Mutating a minibinder against an Erysipelothrix GNAT family acetyltransferase

The target is a GNAT family acetyltransferase from Erysipelothrix, possibly one domain of it: MITYKQNVDLELNDVLKLYNDAGWYAYTNNPEKLMRAIKNSMITLTAWNGNQLVGLIRAVGDQETILYIQDLLILSDRQRQGIGKTLLLTLLSLYPDVRQTVLITDNNPKLIAFYKSVPMKFIEDAQGKCFVKYRKEI

The starting design is an 87-residue minibinder: MIRVKIYKNVGYLLNVKVPVGDDEKEIAIWINEDGEFTAIIVPNGEEKIYEPVEDEEDKKLARKIVKEVLKKIAEGYEDEEIEIKVN

Co-folded model of the target and the binder:
């Protein structure tokens, strides 16, 4: 059975397996920075099958006005079992008074359909625009 | 009496507190714009372990709570705490 935990200490190898499974090599190529980023996040929620890390959502913010969801990862062989939705809805339920919760996702029909299934919408539907700056290195 | 704090957003979040003897059971319920919902049991211990509502009795309770809260929302209640009864 899948269990969901808040802010548990994570082992490097578990994190690397999850992020490498997602193909996020820009992060796993610098594992010390990745582990520091996770540790310094405002909140991390994890999903477990026994001792196996099968999912993670991580966010940064000020707990009051802004929450930015940086990572939502589910092992590829565990997707479409409701794990991602449970992680996201649990995170949202912990910070119900935060005015602005945002994320950036790939222009991918499966990801777009997923986020349409929870209480989030495109920034354009809220009459907004988003600006980004990307650095090539993590 | 079941106490429900309603948060209006894209849809509704309900923080629900159900009396169980002298204690409370806390459930978070998300209702989307189509009226569909997802319910999660909120932990009350030091170890923060969250469980989706999968037990059939808890699912029935969640459905009854959602039905009553949607009636209250149609009456104009939002962004506030209310008390409800379910049968």
């Amino acid at each position: 059975m899948i269990t969901y935990k808040q802010n548990v200490d994570l082992e490097l190898n578990d994190v690397l397996k999850l992020y490498n499974d997602a193909g996020w090599y820009a992060y796993t190529n610098n594992p010390e920075k990745l582990m520091r980023a996770i540790k310094n996040s405002m909140i991390t929620l994890t999903a477990w099958n026994g001792n196996q890390l099968v999912g993670l959502i991580r966010a940064v913010g000020d707990q009051e006005t802004i929450l930015y969801i940086q990572d939502l990862l589910i092992l590829s062989d565990r997707q479409r079992q409701g794990i991602g939705k449970t992680l996201l809805l649990t995170l949202l339920s912990l910070y119900p008074d935060v005015r602005q919760t945002v994320l950036i996702t790939d222009n991918n029909p499966k990801l777009i359909a997923f986020y349409k299934s929870v209480p989030m919408k495109f920034i354009e539907d809220a009459q907004g625009k988003c600006f980004v700056k990307y650095r090539k290195e993590i | 009496m079941i106490r429900v704090k309603i948060y209006k957003n894209v849809g509704y979040l309900l923080n629900v507190k159900v009396p169980v003897g002298d204690d409370e059971k806390e459930i978070a319920i998300w209702i989307n714009e189509d009226g569909e919902f997802t319910a999660i049991i909120v932990p009350n211990g030091e170890e923060k372990i969250y469980e989706p509502v999968e037990d059939e009795e808890d699912k029935k309770l969640a459905r009854k709570i959602v039905k009553e809260v949607l009636k209250k929302i149609a009456e104009g209640y939002e962004d506030e705490e209310i008390e409800i009864k379910v049968n």

The site includes a target strand (T3 to Q6), a helix face (K85 to L94) and loops bearing P96 and P119. The binder lays its fifth strand along the target strand, while side chains from its other strands cover the helix and loops. All structures and effects on binding here are computational predictions, not measurements. Each mutant is made from, and compared with, the template, meaning the best design so far.

We begin with Y50→I. Binder Y50, on the fifth strand, pairs its backbone with target Y4, hydrogen-bonds to Q6 and rests on T90 and L94. The mutation yields a binder predicted to grip the target less firmly than the template does. No reliable complex emerges. Isoleucine is hydrophobic too, but probably cannot span the surface that the ring covers.

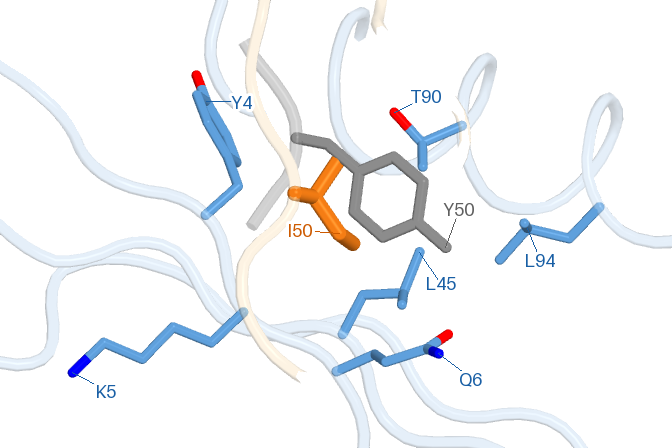
Y50→I near target Y4, Q6, T90 and L94, with the old side chain gray, the new one orange and target residues blue. Throughout, dashed lines are the polar contacts of just the one model drawn; some don't hold up in repeat predictions, and the text doesn't count them.

W30→I changes a third-strand tryptophan that lies against target L89, L92 and P119. Upon this mutation, the complex is predicted to form less readily. The binder's placement becomes uncertain, plausibly because a small branched side chain leaves much of this hydrophobic patch uncovered.

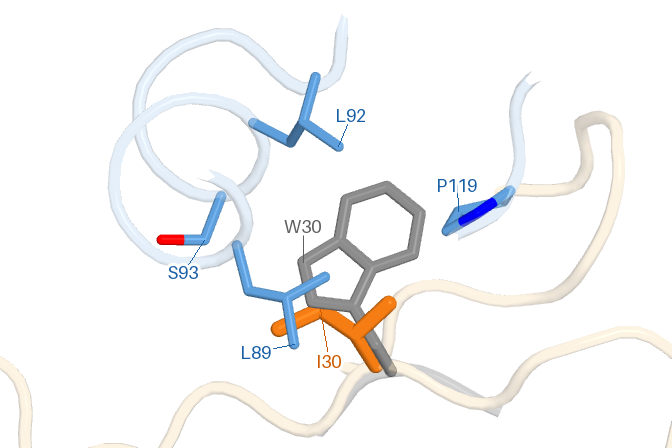
W30→I beside target L89, L92, S93 and P119.

P43→K alters a fourth-strand proline that has no lasting contact with the target. Predicted binding shows a gain, and this mutant becomes the template. The lysine makes no steady contact either, but binder W30 now packs against target S93, and binder E47 forms a salt bridge with target K5. The benefit seems indirect: removing proline's backbone constraint may let the strand and the following loop settle differently.

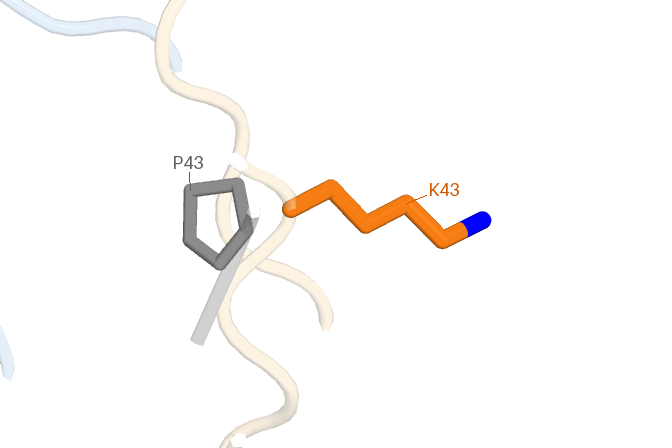
P43→K, with no target residue near enough to draw.

A28→L/Y50→R pairs a third-strand alanine that grazes target S93 with the tyrosine that contacts target Y4, Q6, T90 and L94. The resulting binder is expected to hold the target far less firmly. It has no dependable docked position. Arginine could put a charge against a largely nonpolar surface, and leucine could crowd the helix, but the two effects cannot be separated.

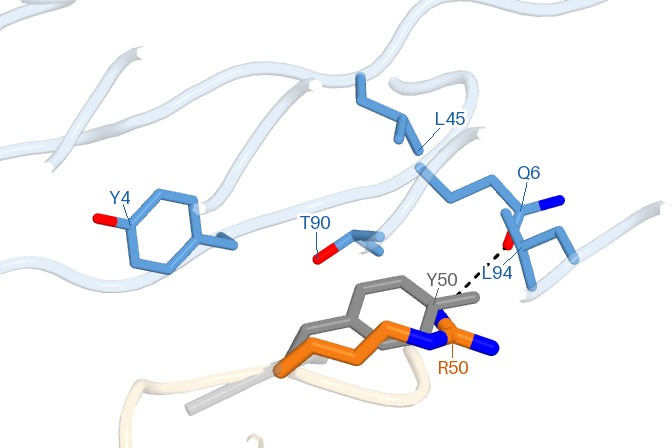
Y50→R near target Y4, Q6, T90 and L94.

A39→L enlarges a fourth-strand residue with no steady target contact. The modelled complex forms much less readily. No trustworthy arrangement is found, and contacts do not explain why. Side chains alternate sides along a strand, so with binder T38 and I40 facing the target, leucine may be overfilling the binder's own core.

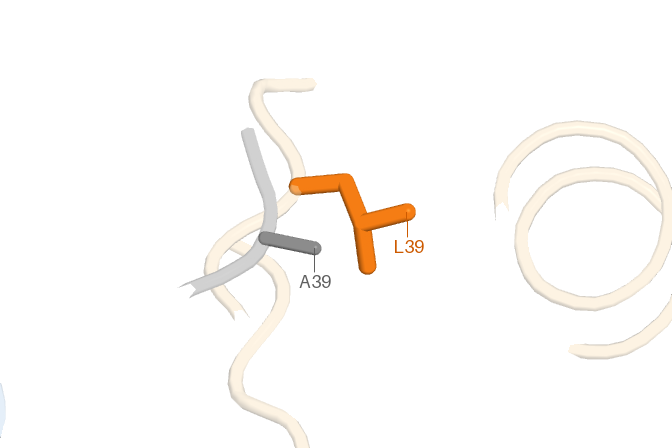
A39→L, with no target residue within drawing range.

P52→N replaces a fifth-strand proline that sits against target Y4 and T86. In computed binding, the result is a loss relative to the template. Asparagine hydrogen-bonds to target T86 but leaves Y4. Binder E47, I49 and E51 gain packing on the target strand, while binder V10 loses target K121, and W30 loses both its packing on target S93 and a hydrogen bond to the L89 backbone. The new polar contact apparently does not repay these losses.

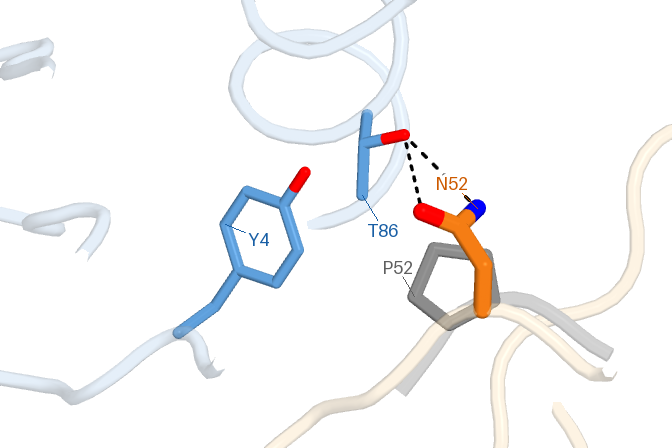
P52→N beside target Y4 and T86.

Y7→V shortens the first-strand tyrosine that leans on target P96. This gives a binder with a much weaker predicted grip. Its position on the target is unresolved. Aromatic rings stack well against proline, and valine probably lacks the reach and flat face to substitute.

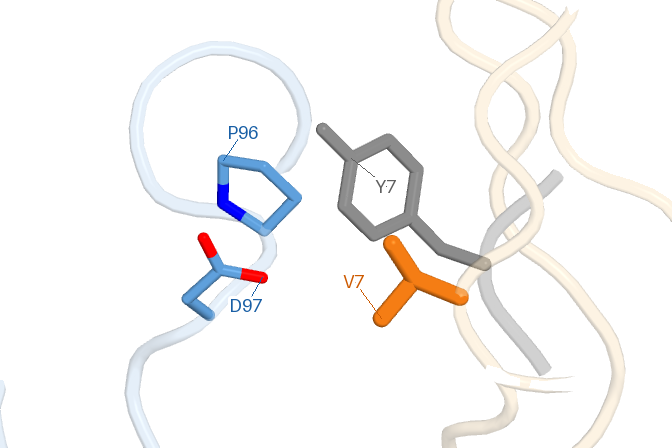
Y7→V near target P96 and D97.

P52→S returns to the proline touching target Y4 and T86. With this mutation, the complex is expected to form far less readily. No convincing binding mode appears. Small, polar serine presumably offers too little nonpolar surface at this end of the strand.

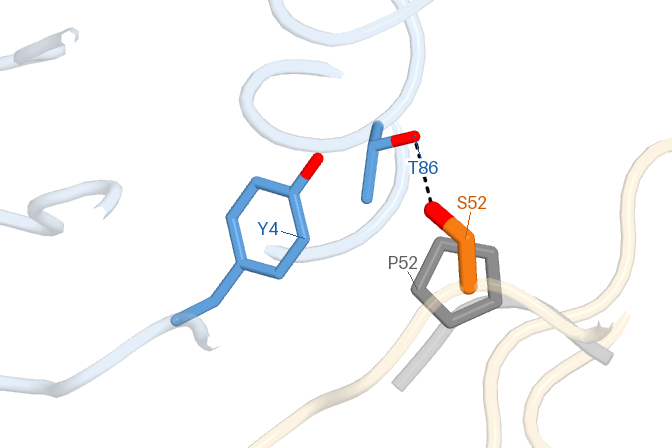
P52→S next to target Y4 and T86.

T38→D changes a fourth-strand threonine packed against target L89. Predicted binding falls below the template's. Aspartate leaves L89 and only brushes target K85 and S117. Binder E33 gains a salt bridge with target K121, but binder E47 loses its own with K5, and binder L13 leaves target S93. A carboxylate is likely a poor neighbor for leucine, and the interface seems to shift in response.

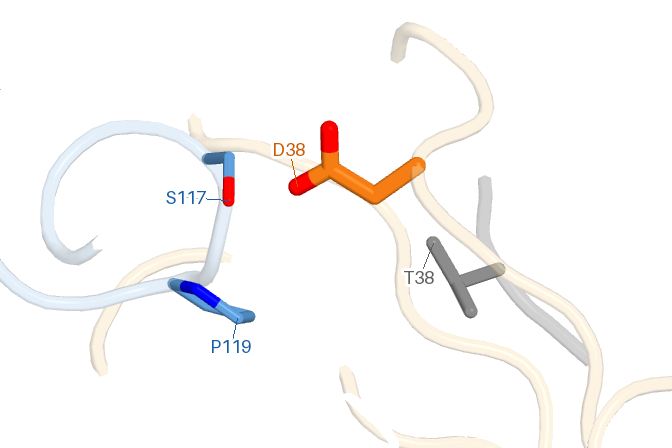
T38→D with target S117 and P119, the old binder overlaid on the new pose.

L13→P/A28→P alters a second-strand leucine resting on target S93 and P96, along with the alanine that skims S93. The pair yields a binder predicted to grip far less firmly. The complex cannot be modelled with confidence. Proline lacks the amide hydrogen used in strand pairing, so either mutation could damage the binder's sheet.

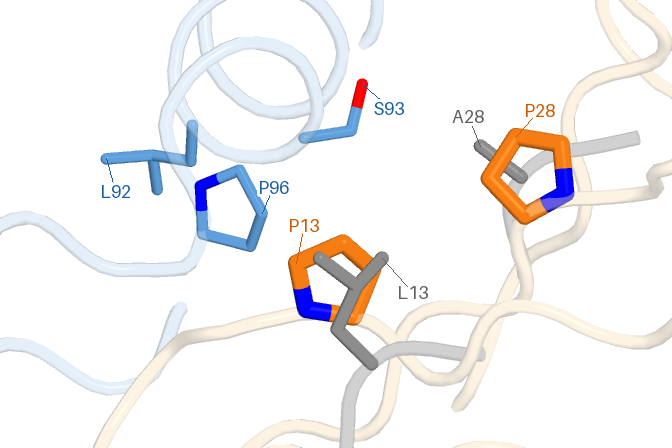
L13→P/A28→P near target L92, S93 and P96.

N9→A/I49→T changes two peripheral residues: binder N9, in a loop, lightly touches target P119, and binder I49, on the fifth strand, lightly touches target T3, Y4 and K5. The computed complex forms less readily. Its geometry is uncertain, and such faint contacts neither explain the loss nor show which mutation causes it.

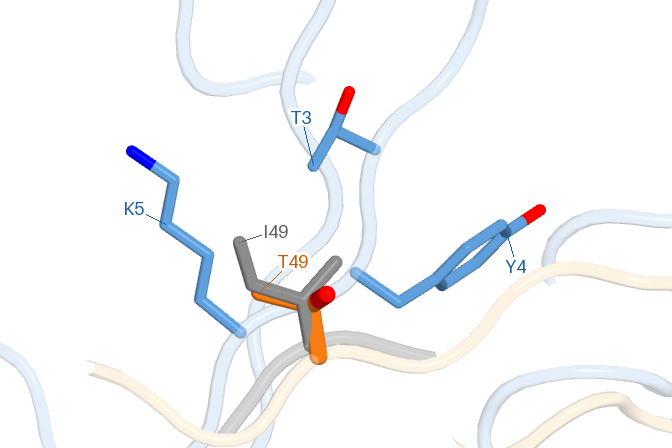
I49→T alongside target T3, Y4 and K5.

Y50→F removes only the hydroxyl from the tyrosine that hydrogen-bonds to target Q6 and packs on Y4, T90 and L94. The result for predicted binding is a loss. Phenylalanine keeps the backbone pairing and ring packing, but the bond to Q6 disappears, and binder W30 comes away from target S93. In this template, the hydroxyl may help hold the binder in position.

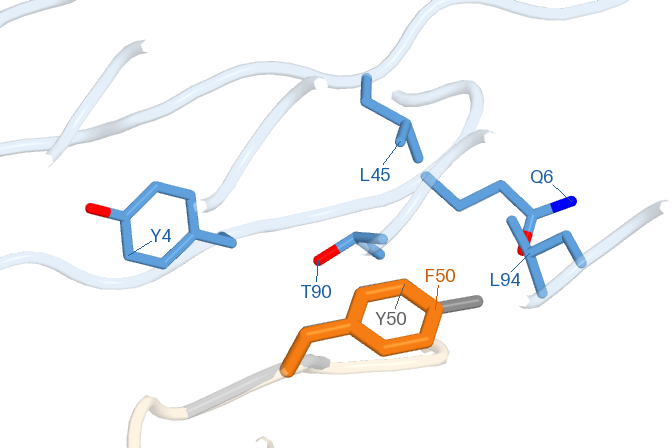
Y50→F among target Y4, Q6, L45, T90 and L94.

E47→Y replaces the loop glutamate that forms a salt bridge with target K5. This produces a binder expected to grip much less firmly. No reliable placement is found. The charge pair is no longer possible, but the bulky ring may also fit this loop poorly.

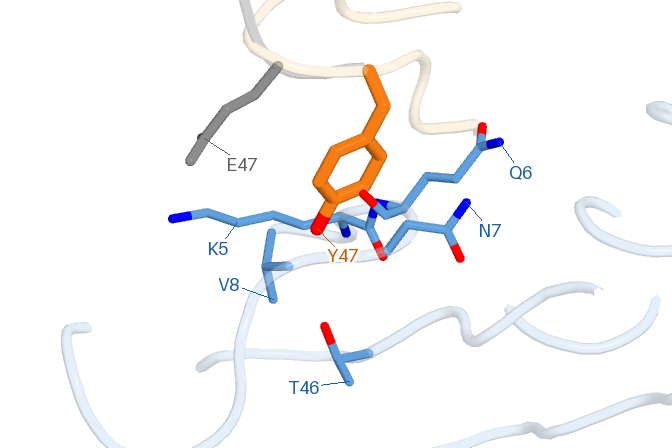
E47→Y near target K5, Q6, N7 and V8, the mutant overlaid on the earlier design's pose.

T38→Q lengthens the side chain that rests on target L89. The complex is then predicted to form less readily. Glutamine keeps L89 and also reaches target K85, while binder V10 loses target K121. Together with the aspartate result, this suggests that compact, uncharged threonine fits here better than a charged or longer polar residue.

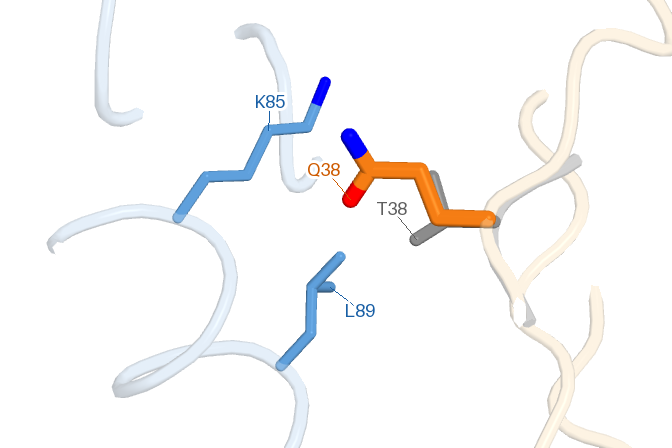
T38→Q against target K85 and L89.

E47→D keeps the charge of the glutamate paired with target K5 but shortens it by one carbon. Modelled binding is weaker than the template's. Aspartate misses K5 and merely grazes target Q6. Among other rearrangements, binder K48 loses its backbone hydrogen bond with target Q6, and W30 switches its hydrogen bond from target L89 to S93. The shorter reach may unsettle the loop and the adjoining strand pairing.

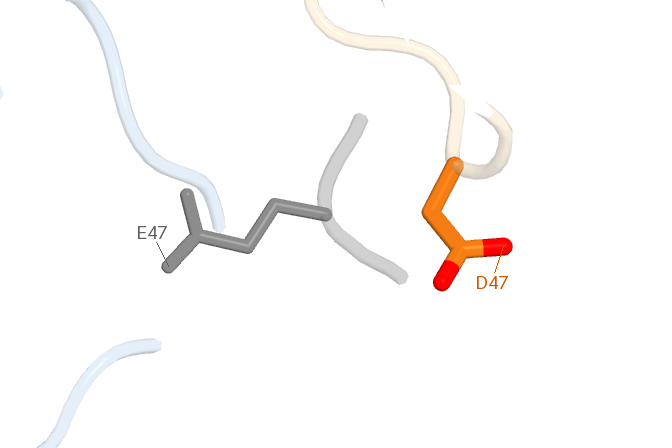
E47→D, the old binder overlaid on the new pose, with no target residue close enough to show.

N15→L changes a second-strand asparagine in glancing contact with target S93 and P96. It yields a binder predicted to grip more firmly, which becomes the template. Leucine touches those same residues just as lightly, and binder L13 loses its packing on P96, so contacts do not account for the gain. Leucine may simply suit a strand, or the neighborhood of a proline ring, better than asparagine does.

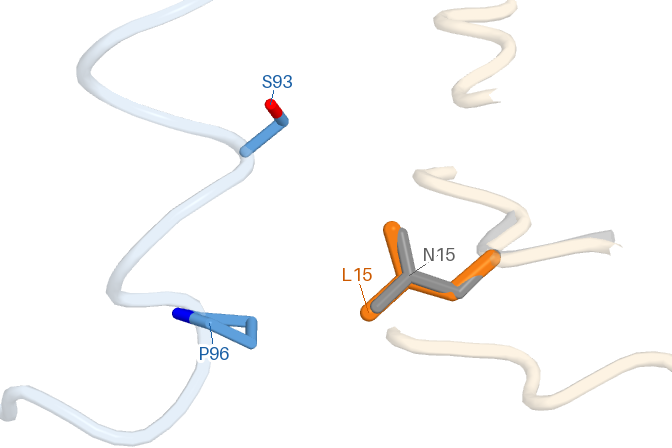
N15→L beside target S93 and P96.

E51→A/P52→F alters a fifth-strand glutamate that brushes target M1 and T3, and the proline on target Y4 and T86. The modelled complex forms far less readily. Alanine packs on target Y4, and phenylalanine on G82, K85 and T86, but binder L13 and W30 lose their packing on target S93, and W30 its bond to the L89 backbone. The large ring may lever the sheet out of position, though the alanine could contribute.

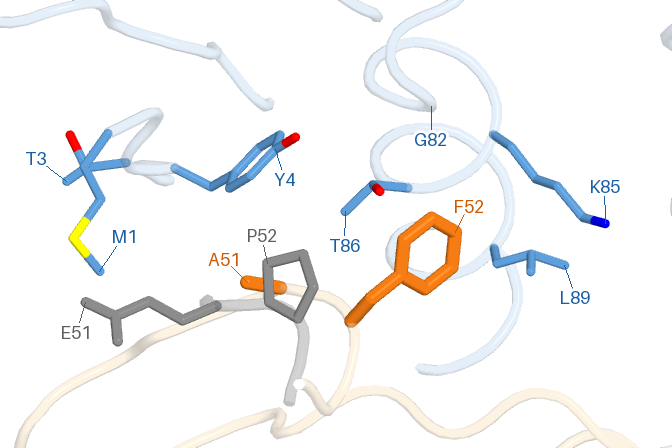
E51→A/P52→F near target M1, T3, Y4, G82, K85 and T86.

I49→T/P52→L changes the isoleucine that skims target Y4 and K5, and that same proline on target Y4 and T86. Predicted binding improves, and both mutations enter the template. Threonine packs on target T3, leucine only lightly touches Y4 and T86, and binder I40 gains target T86. The salt bridge from binder E47 to target K5 disappears, so it is evidently dispensable here. The sheet may sit better against the helix, but neither mutation is tested alone, so neither can take the credit.

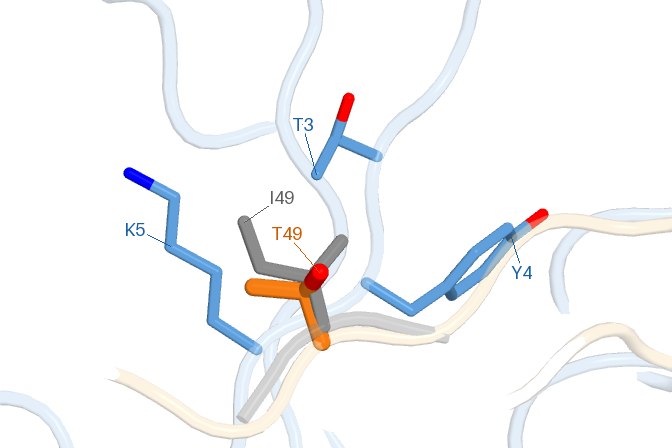
I49→T next to target T3, Y4 and K5.

Y50→F is now made in this template, where the tyrosine still bonds to target Q6 and packs on Y4, T90 and L94. The mutant is predicted to grip about as firmly, and the template stays unchanged. Ring packing and backbone pairing persist, while the Q6 bond is lost and binder T49 leaves target T3. Since the same mutation was costly earlier, the hydroxyl's value seems to depend on the surrounding design.

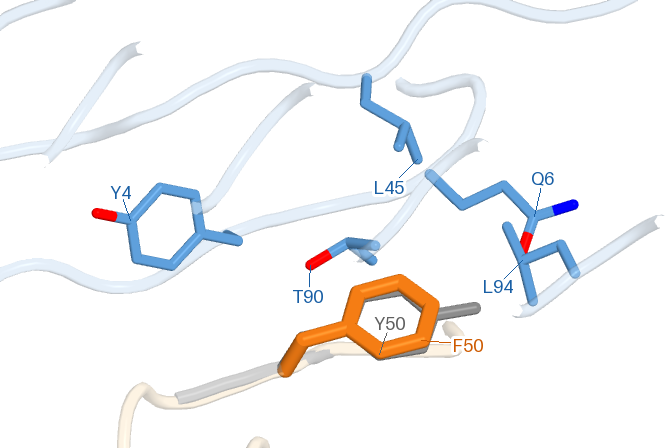
Y50→F with target Y4, Q6, L45, T90 and L94.

The best design carries P43→K/N15→L/I49→T/P52→L. It has a confidently modelled interface and is predicted to bind far better than the starting design: MIRVKIYKNVGYLLLVKVPVGDDEKEIAIWINEDGEFTAIIVKNGEEKTYELVEDEEDKKLARKIVKEVLKKIAEGYEDEEIEIKVN

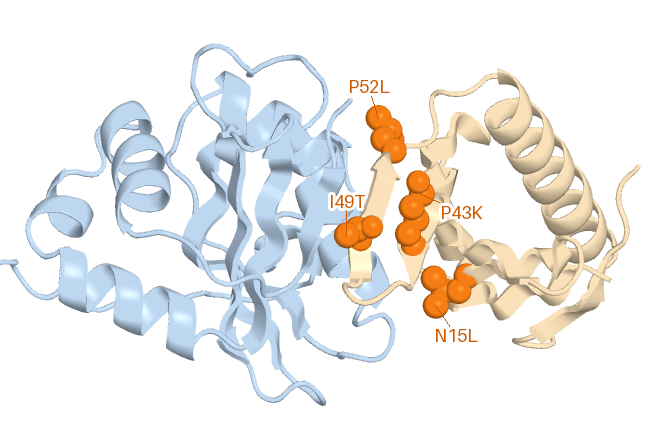
The final complex, with the target pale blue, the binder pale orange and side chains that differ from the start as orange spheres.

For this target, the predictions favor a sheet that pairs with its strand and presents aromatic rings to its helix and loops. Binder position 50 wants a ring over target Y4, T90 and L94, with tyrosine the safer choice. Position 30 favors tryptophan across target L89, L92, S93 and P119, and position 7 favors tyrosine on target P96. Around them, binder T38 and I40 supply compact, uncharged packing on target L89, while binder V10 covers target P119 and K121, and binder L13 rests on target S93. The predictions also favor lysine at binder position 43, leucine at 15, and threonine at 49 together with leucine at 52, although most of these barely contact the target.

The predictions argue against shrinking the aromatic residues, putting aspartate or glutamine at binder position 38, enlarging A39, exchanging E47 for aspartate or tyrosine, and placing asparagine or serine at 52. Prolines at 13 and 28, arginine at 50 and phenylalanine at 52 are also suspect, though each was tested only as part of a pair. A new contact is worth judging by what it does to the rest of the interface, since several mutants gain one and still lose predicted affinity.